# Minibinder variants against FabG

The target is the 3-oxoacyl-ACP reductase FabG from Tissierellia.

Target sequence: MKRDTVLITGSSRGIGSAIAKTLAKENYNIVINYKEHEIEAKKVFEEIKTYNPNVLMIRADIRKTIEVETMFNEIEKAFGNVDILINNAGIASVRFFQDITEEEWEDIFNVNVHGAYRCIKRAIPSMINNKYGKIIGISSIWGVTGGSLEAHYSATKGAIISMNKALAKELGYSGITVNTVAPGGVDTDMLKDIPKESIDEYCSEFPLQRLAKPEEIANVVKFLISKEASYITGHVLNVNGGAFI

Starting binder sequence: MTAKEIVRRLKRKGKDDFSLLNFDEIEEIADNYGDSPEEIAKLFRALLKYMKQNGFTTHGFLMFMFKVLDPSDN

This is the structural model for those sequences.
Amino acid sequence: MKRDTVLITGSSRGIGSAIAKTLAKENYNIVINYKEHEIEAKKVFEEIKTYNPNVLMIRADIRKTIEVETMFNEIEKAFGNVDILINNAGIASVRFFQDITEEEWEDIFNVNVHGAYRCIKRAIPSMINNKYGKIIGISSIWGVTGGSLEAHYSATKGAIISMNKALAKELGYSGITVNTVAPGGVDTDMLKDIPKESIDEYCSEFPLQRLAKPEEIANVVKFLISKEASYITGHVLNVNGGAFI
Amino acid sequence: MTAKEIVRRLKRKGKDDFSLLNFDEIEEIADNYGDSPEEIAKLFRALLKYMKQNGFTTHGFLMFMFKVLDPSDN
Repeated sequence: MKRDTVLITGSSRGIGSAIAKTLAKENYNIVINYKEHEIEAKKVFEEIKTYNPNVLMIRADIRKTIEVETMFNEIEKAFGNVDILINNAGIASVRFFQDITEEEWEDIFNVNVHGAYRCIKRAIPSMINNKYGKIIGISSIWGVTGGSLEAHYSATKGAIISMNKALAKELGYSGITVNTVAPGGVDTDMLKDIPKESIDEYCSEFPLQRLAKPEEIANVVKFLISKEASYITGHVLNVNGGAFI
Repeated sequence: MTAKEIVRRLKRKGKDDFSLLNFDEIEEIADNYGDSPEEIAKLFRALLKYMKQNGFTTHGFLMFMFKVLDPSDN
């Protein structure tokens, strides 16, 4: 029985690393991607290797087409075609709209939107030929409803949602599903230095009154790529503790 | 990290990036707080109140303060 190959972009830490670790417990080949956080990526790789020997880690900057091509060529040599693409790589920042520079605007799009586009474009010829594939985009609650001070980020995450809906319609004929997960607040190491009281006050604003664990996002991704989700495509699944209904 | 260091970083990272914030007012707010963990938590609450009056959401404030507190950006 063929083992599916999963590429998770931006998987050295946070949600991406939780996805990689969670999926590695299933019968998959796992590809970890990173640009800058090599020490963190190696920790994820070494952890996965203790229970799944079918793992690679590959440095590639998704801003750059040649690096995406090189990454896919390396995967194909080791595991064959990418069957499941998890577009998780992204950057974020906060600005008043009038203070967003054109350089900042262009860069966030180049990572969050164009990077996903590059990976999808490179992955889909083999998926179409095989009549099988799964694409998951990691968007955000802000891609669904928008966030004050995050118009640029929100625009990129909304673009992912619309792009994936169009792809679901186009690629369904080829047996490919395309879905999006829209997380709310997730408990990552980024928040460790913020006073607990500030985190608690933020969480009091939504029904489940806590941040999600990264594994709670990963489990949704695991479901959406499973055979049990075979009739789900074009969907935007909110995982936000009720922060937006 | 001390209240003075927090404000120094906040001013450095925010002065040119957030046109609607008045960093002299932020310094005045911070002058009322000491450096104990309890005092820093009170400072965060006071800063959040000020920034919400100037268009921040709670989420936006936390994302900005994450960057302010990042030790890799000394």

All structures and binding changes described here are computed predictions, not measurements.

## Helices 3 and 4

The first design combines H59I and L62Y in binder helix 4. In the starting sequence, His59 lies against target Trp142 and Tyr202 and hydrogen-bonds to Glu150, while binder Leu62 contacts target Ile194 and Tyr202. The variant's predicted affinity is lower than that of the start. No reliable bound arrangement emerges. Isoleucine cannot supply the histidine's hydrogen bond and tyrosine adds bulk, so either mutation could be responsible.

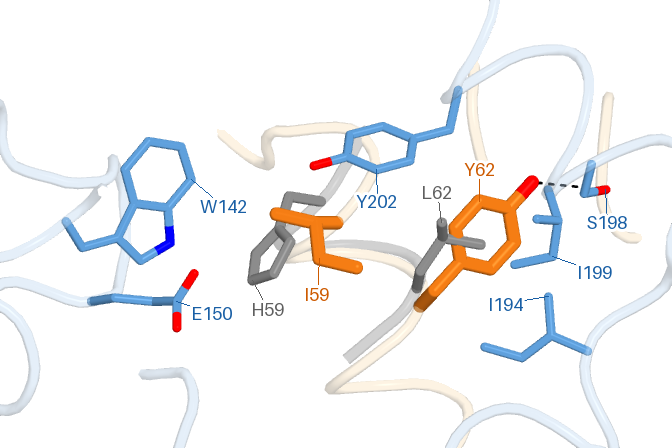
H59I and L62Y near target Trp142, Glu150, Ile194 and Tyr202, with old side chains in gray, new ones in orange and target residues in blue. These views use one predicted model apiece and draw its polar contacts as dashes; some don't hold up in repeat predictions, and the text doesn't count them.

N54E replaces a helix 3 asparagine that grazes target Phe96. Modelled engagement of the target wanes. The binder's placement is uncertain, but a negative charge may be poorly suited to the edge of this aromatic patch.

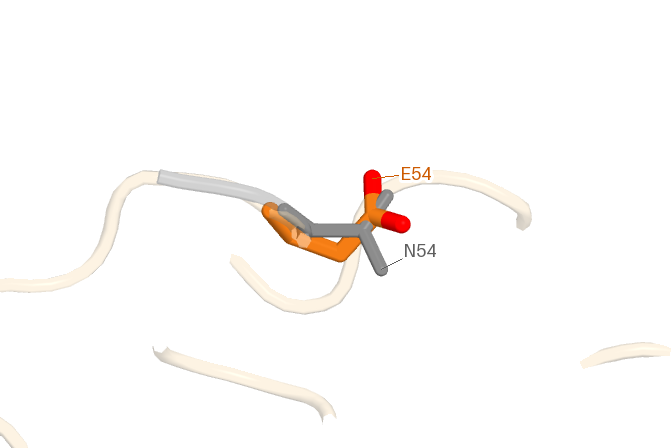
N54E laid onto the parent's pose, with no target residue close enough to be drawn.

G60W changes a helix 4 glycine lying just within reach of target Val94 and Leu149. Following this mutation, the binder is predicted to bind more weakly. The complex cannot be modelled with confidence; the indole ring is probably too large for the space between helix and target.

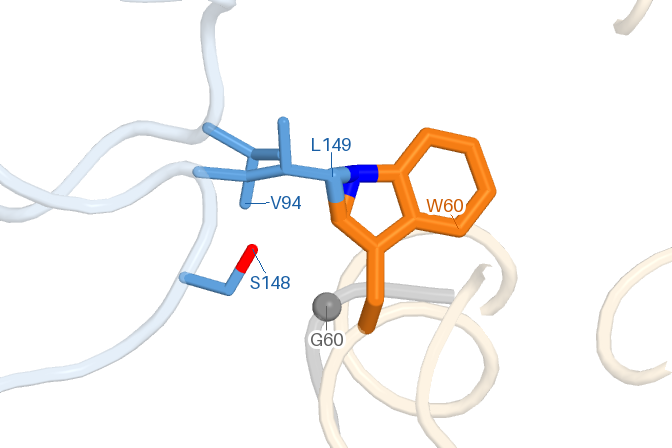
G60W with target Val94, Ser148 and Leu149.

One turn along the helix, M63Y replaces a methionine that rests on target Val94. Computed binding comes out weaker than for the parent sequence. There are no dependable new contacts to examine, although a rigid ring may fit less readily here than flexible methionine.

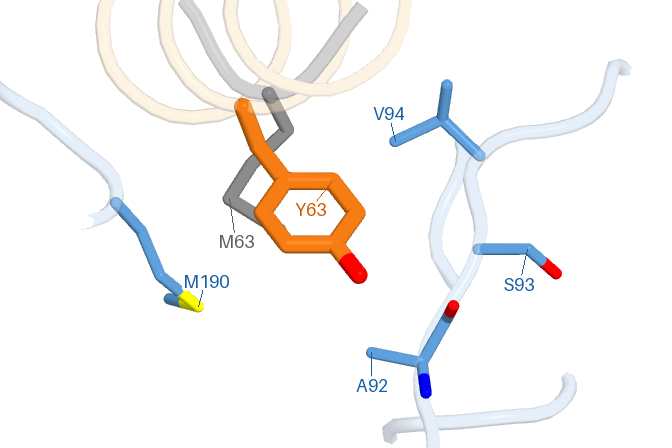
M63Y with target Ala92, Ser93, Val94 and Met190.

## Around target Val94 and Ile194

F18D is paired with K67Y. Binder Phe18, in a loop, lies across target Val94, Arg95 and Phe96, whereas Lys67 in helix 4 has no consistent contact. The variant's affinity is expected to be lower than that of the parent sequence. Its binding geometry is unresolved. Placing a carboxylate against a largely nonpolar surface is a plausible cost, but the two mutations are not tested separately.

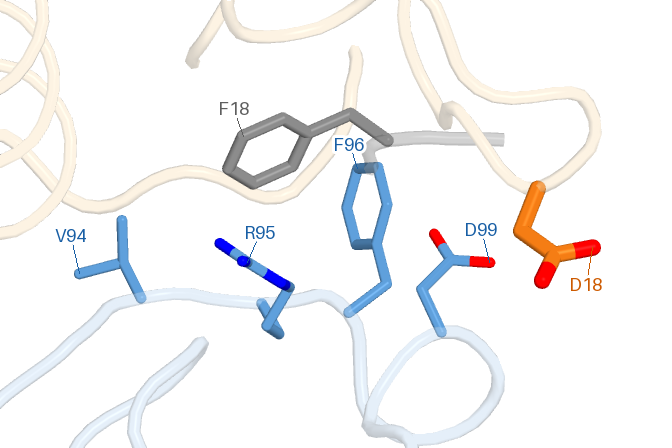
F18D laid onto the parent's pose, with target Val94, Arg95, Phe96 and Asp99.

G60A returns to the binder glycine near target Val94 and Leu149. Predicted engagement intensifies greatly, and this design becomes the parent sequence. Ala60 makes only light contact with target Val94, Ser148, Leu149 and Glu150. Elsewhere, binder Phe18, Leu21 and Leu48 gain packing against target Leu149, Phe96 and Glu201, respectively, while binder Leu62 loses target Ile194. Alanine favors a helix more than glycine does, and its methyl group may fill a gap too small for tryptophan, helping the whole binder to settle.

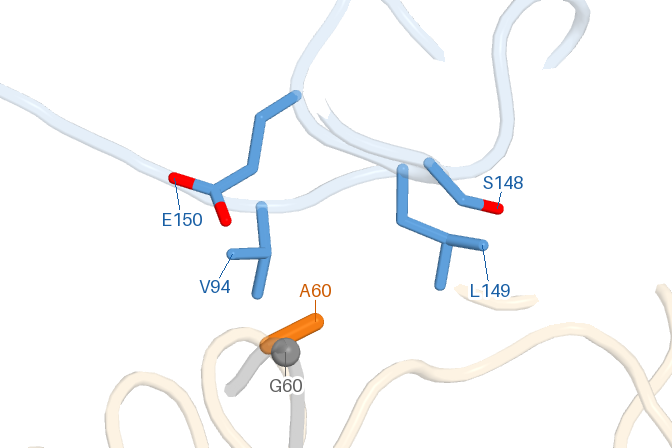
G60A with target Val94, Ser148, Leu149 and Glu150.

L62Y is next made alone, replacing a leucine that now leans on target Tyr202. Following the mutation, the binder is predicted to bind far more weakly. Tyr62 contacts target Ile194, Ser198 and Tyr202 and hydrogen-bonds to the Ser198 backbone. Target Glu201 gains a salt bridge with binder Arg45 and loses its packing with binder Leu48. The added contacts do not explain the decline; the larger ring may disturb how helix 4 sits.

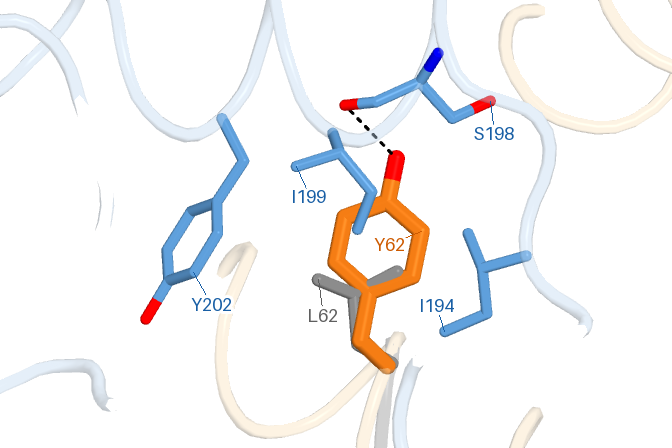
L62Y with target Ile194, Ser198, Ile199 and Tyr202.

## The target's Val94–Phe96 loop

N54Y and F64V alter binder residues that only brush target Phe96 and Val94, respectively. With both mutations, computed binding comes out stronger than for the parent sequence, and the pair is carried forward. Tyr54 now packs against target Phe96, and Val64 against target Val94. Binder Lys67 no longer sits near the like charge of target Arg95, although binder Phe18 and Leu48 lose their packing with target Leu149 and Glu201. A closer nonpolar fit around this loop may account for the gain, which cannot be assigned to either mutation alone.

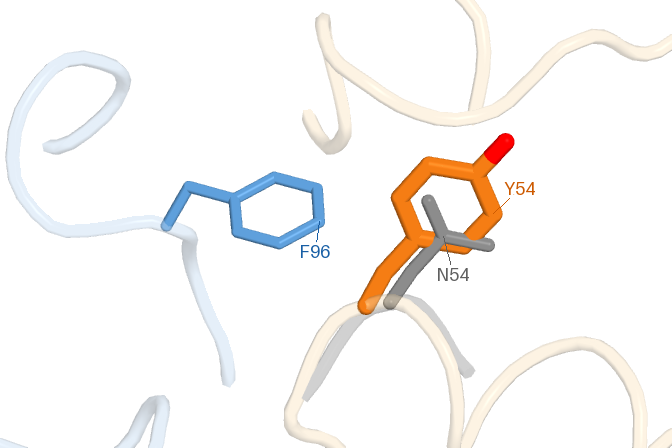
N54Y with target Phe96.

Another design combines D17P and L48P. Binder Asp17 packs against target Arg95 and forms a salt bridge with it, while Leu48 in helix 3 has marginal contact with target Glu201. The variant's predicted affinity is far lower than that of the parent sequence. Pro17 only skims target Arg95 and Asp99, Pro48 has no stable partner, and binder Met63 loses target Val94. Proline lacks a backbone amide hydrogen and restricts the chain, so it may disrupt helix 3, distort the loop, or both.

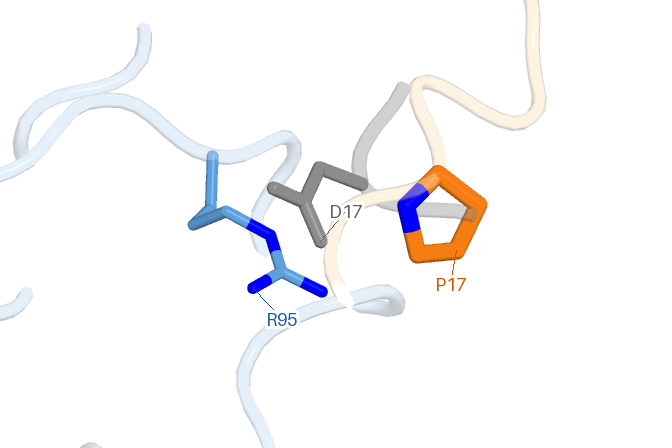
D17P with target Arg95.

Y54M replaces the binder tyrosine that lies against target Phe96. Modelled engagement persists essentially unchanged, and Tyr54 is retained. Met54 touches Phe96 only lightly, and binder His59 loses a hydrogen bond to target Trp142. In possible compensation, binder Leu48 and Thr57 pack against target Glu201 and Ser148, and binder Lys52 forms a salt bridge with target Glu205. An aromatic ring thus appears optional at position 54.

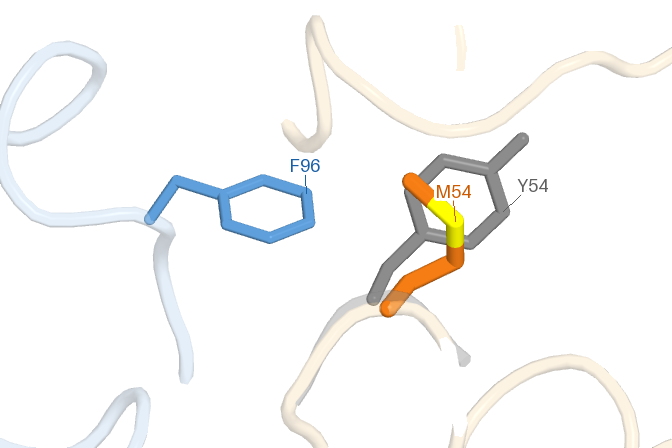
Y54M with target Phe96.

## Beside target Met190

F66A removes the ring of a helix 4 phenylalanine that contacts target Met190. Following this mutation, the binder is predicted to bind more strongly, and the design becomes the parent sequence. Ala66 still reaches Met190, and binder Leu62 regains target Ile194, while binder Ala41 and Met63 lose packing with target Pro195 and Val94. The smaller side chain may let helix 4 lie more comfortably against the target while preserving a nonpolar contact.

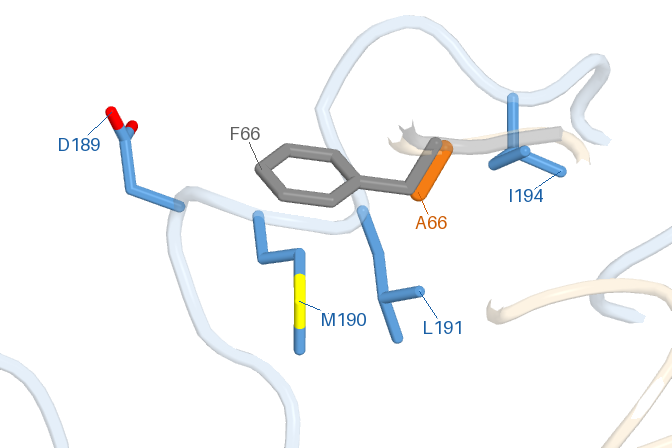
F66A with target Asp189, Met190, Leu191 and Ile194.

## The binder's loops and the helix 3 rim

D17S changes the binder aspartate that pairs with target Arg95. Computed binding comes out about equal to that of the parent sequence, which keeps Asp17. Ser17 packs against and hydrogen-bonds to target Arg95, and its backbone hydrogen-bonds to that of target Phe96. Binder Ala41 also regains target Pro195. These interactions seem sufficient to replace the salt bridge.

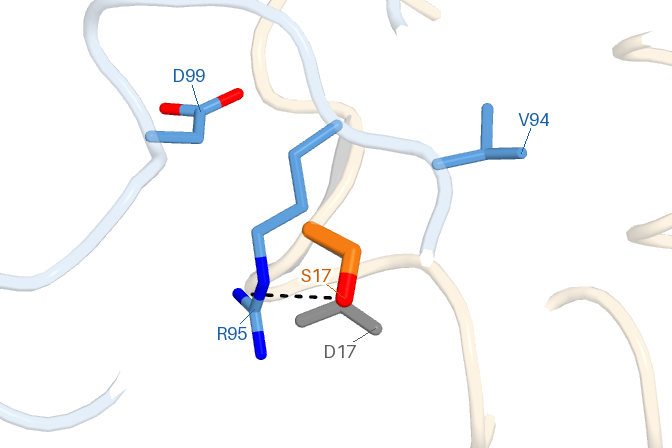
D17S with target Val94, Arg95 and Asp99.

L21M and P71N alter two binder loop residues: Leu21 rests on target Phe96, and Pro71 grazes target Asp193. The variant's expected affinity is about the same as that of the parent sequence, and neither mutation is kept. Met21 has only slight contact with Phe96, and Asn71 has no lasting partner. Target Phe96 loses packing with binder Phe56 but gains a backbone hydrogen bond with binder Asp17, so the changes may offset one another.

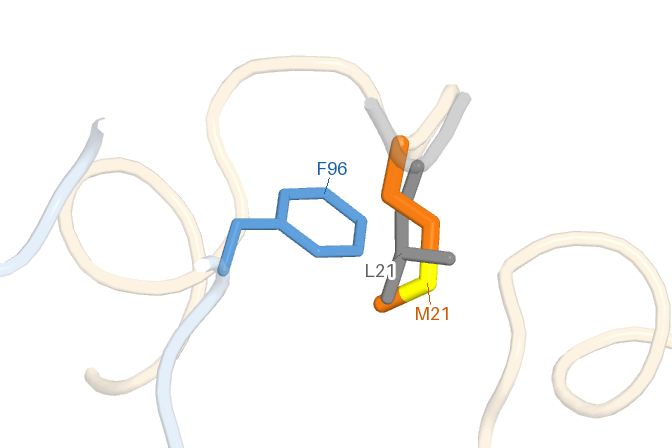
L21M with target Phe96.

R45L replaces a helix 3 arginine that forms a salt bridge with target Glu201. Predicted engagement holds roughly steady, and Arg45 stays. Leu45 lies against target Glu197, and binder Met63 recovers target Val94. The salt bridge may contribute little, as is common for charge pairs exposed to water, or the new packing may make up for it.

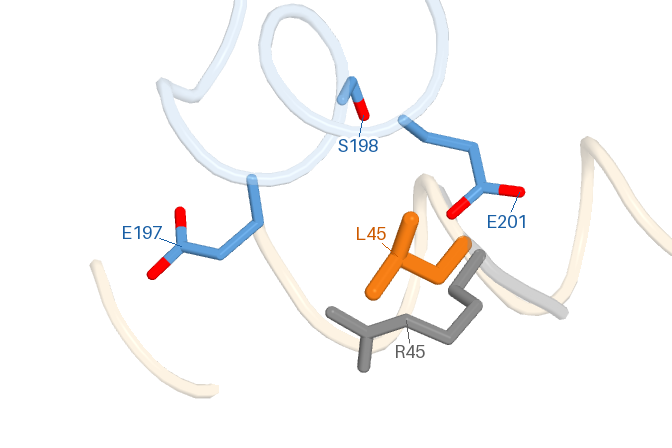
R45L with target Glu197, Ser198 and Glu201.

D16K reverses the charge of a binder loop residue at the fringe of target Asp99. Following the mutation, the binder is predicted to bind about as strongly as before, and Asp16 is retained. Lys16 likewise scarcely reaches Asp99, while binder Ala41 picks up target Pro195. Position 16 is probably too peripheral for its charge to matter much.

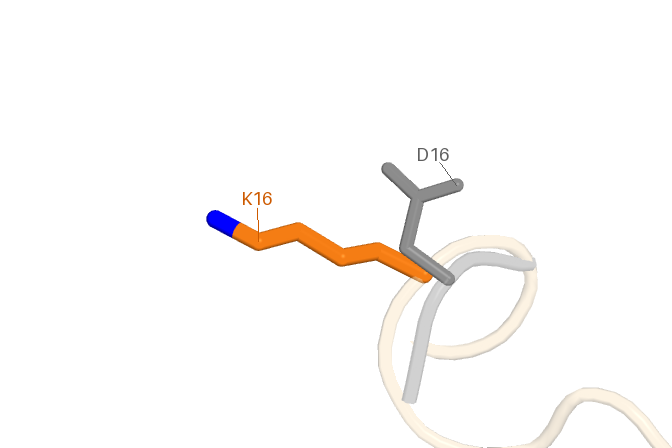
D16K, with no target residue close enough to be drawn.

## The whole interface

The best design overall carries N54Y, G60A, F64V and F66A. It is predicted to bind far more strongly than the start, with a confidently modelled interface.

Final binder sequence: MTAKEIVRRLKRKGKDDFSLLNFDEIEEIADNYGDSPEEIAKLFRALLKYMKQYGFTTHAFLMVMAKVLDPSDN

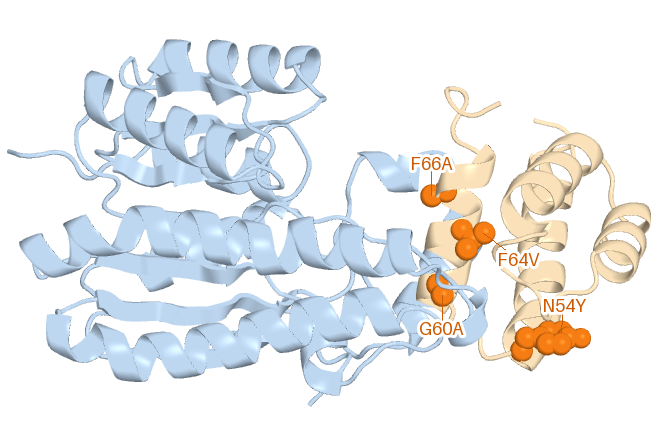
The final complex, with the target in pale blue, the binder in pale orange and side chains that differ from the start as orange spheres.

The predictions favor nonpolar coverage of the target's Val94–Phe96 loop, supplied by binder Phe18, Leu20, Leu21, Phe56 and Val64, with tyrosine or methionine at position 54. Hydrogen bonds flank this patch, from binder Ser19 to target Asp99 and from the backbone of binder Gly55 to target Ser148.

Along helix 4, they favor alanine at position 60, facing target Val94, and at position 66, facing target Met190. Binder Leu62, Met63 and Leu69 provide nonaromatic packing across target Met190, Ile194 and Tyr202. Binder Thr58 hydrogen-bonds to target Glu205, and binder His59 to target Trp142 and Glu150, although neither binder residue is mutated alone.

Individual charges at binder positions 16, 17 and 45 appear to matter little. The predictions disfavor tryptophan at 60, tyrosine at 62 or 63, and glutamate at 54. Aspartate at 18, tyrosine at 67, isoleucine at 59 and proline at 17 or 48 also warrant caution, though the evidence comes only from paired mutations. Overall, the modelled target rewards a helix that fits closely more than it rewards added side-chain bulk.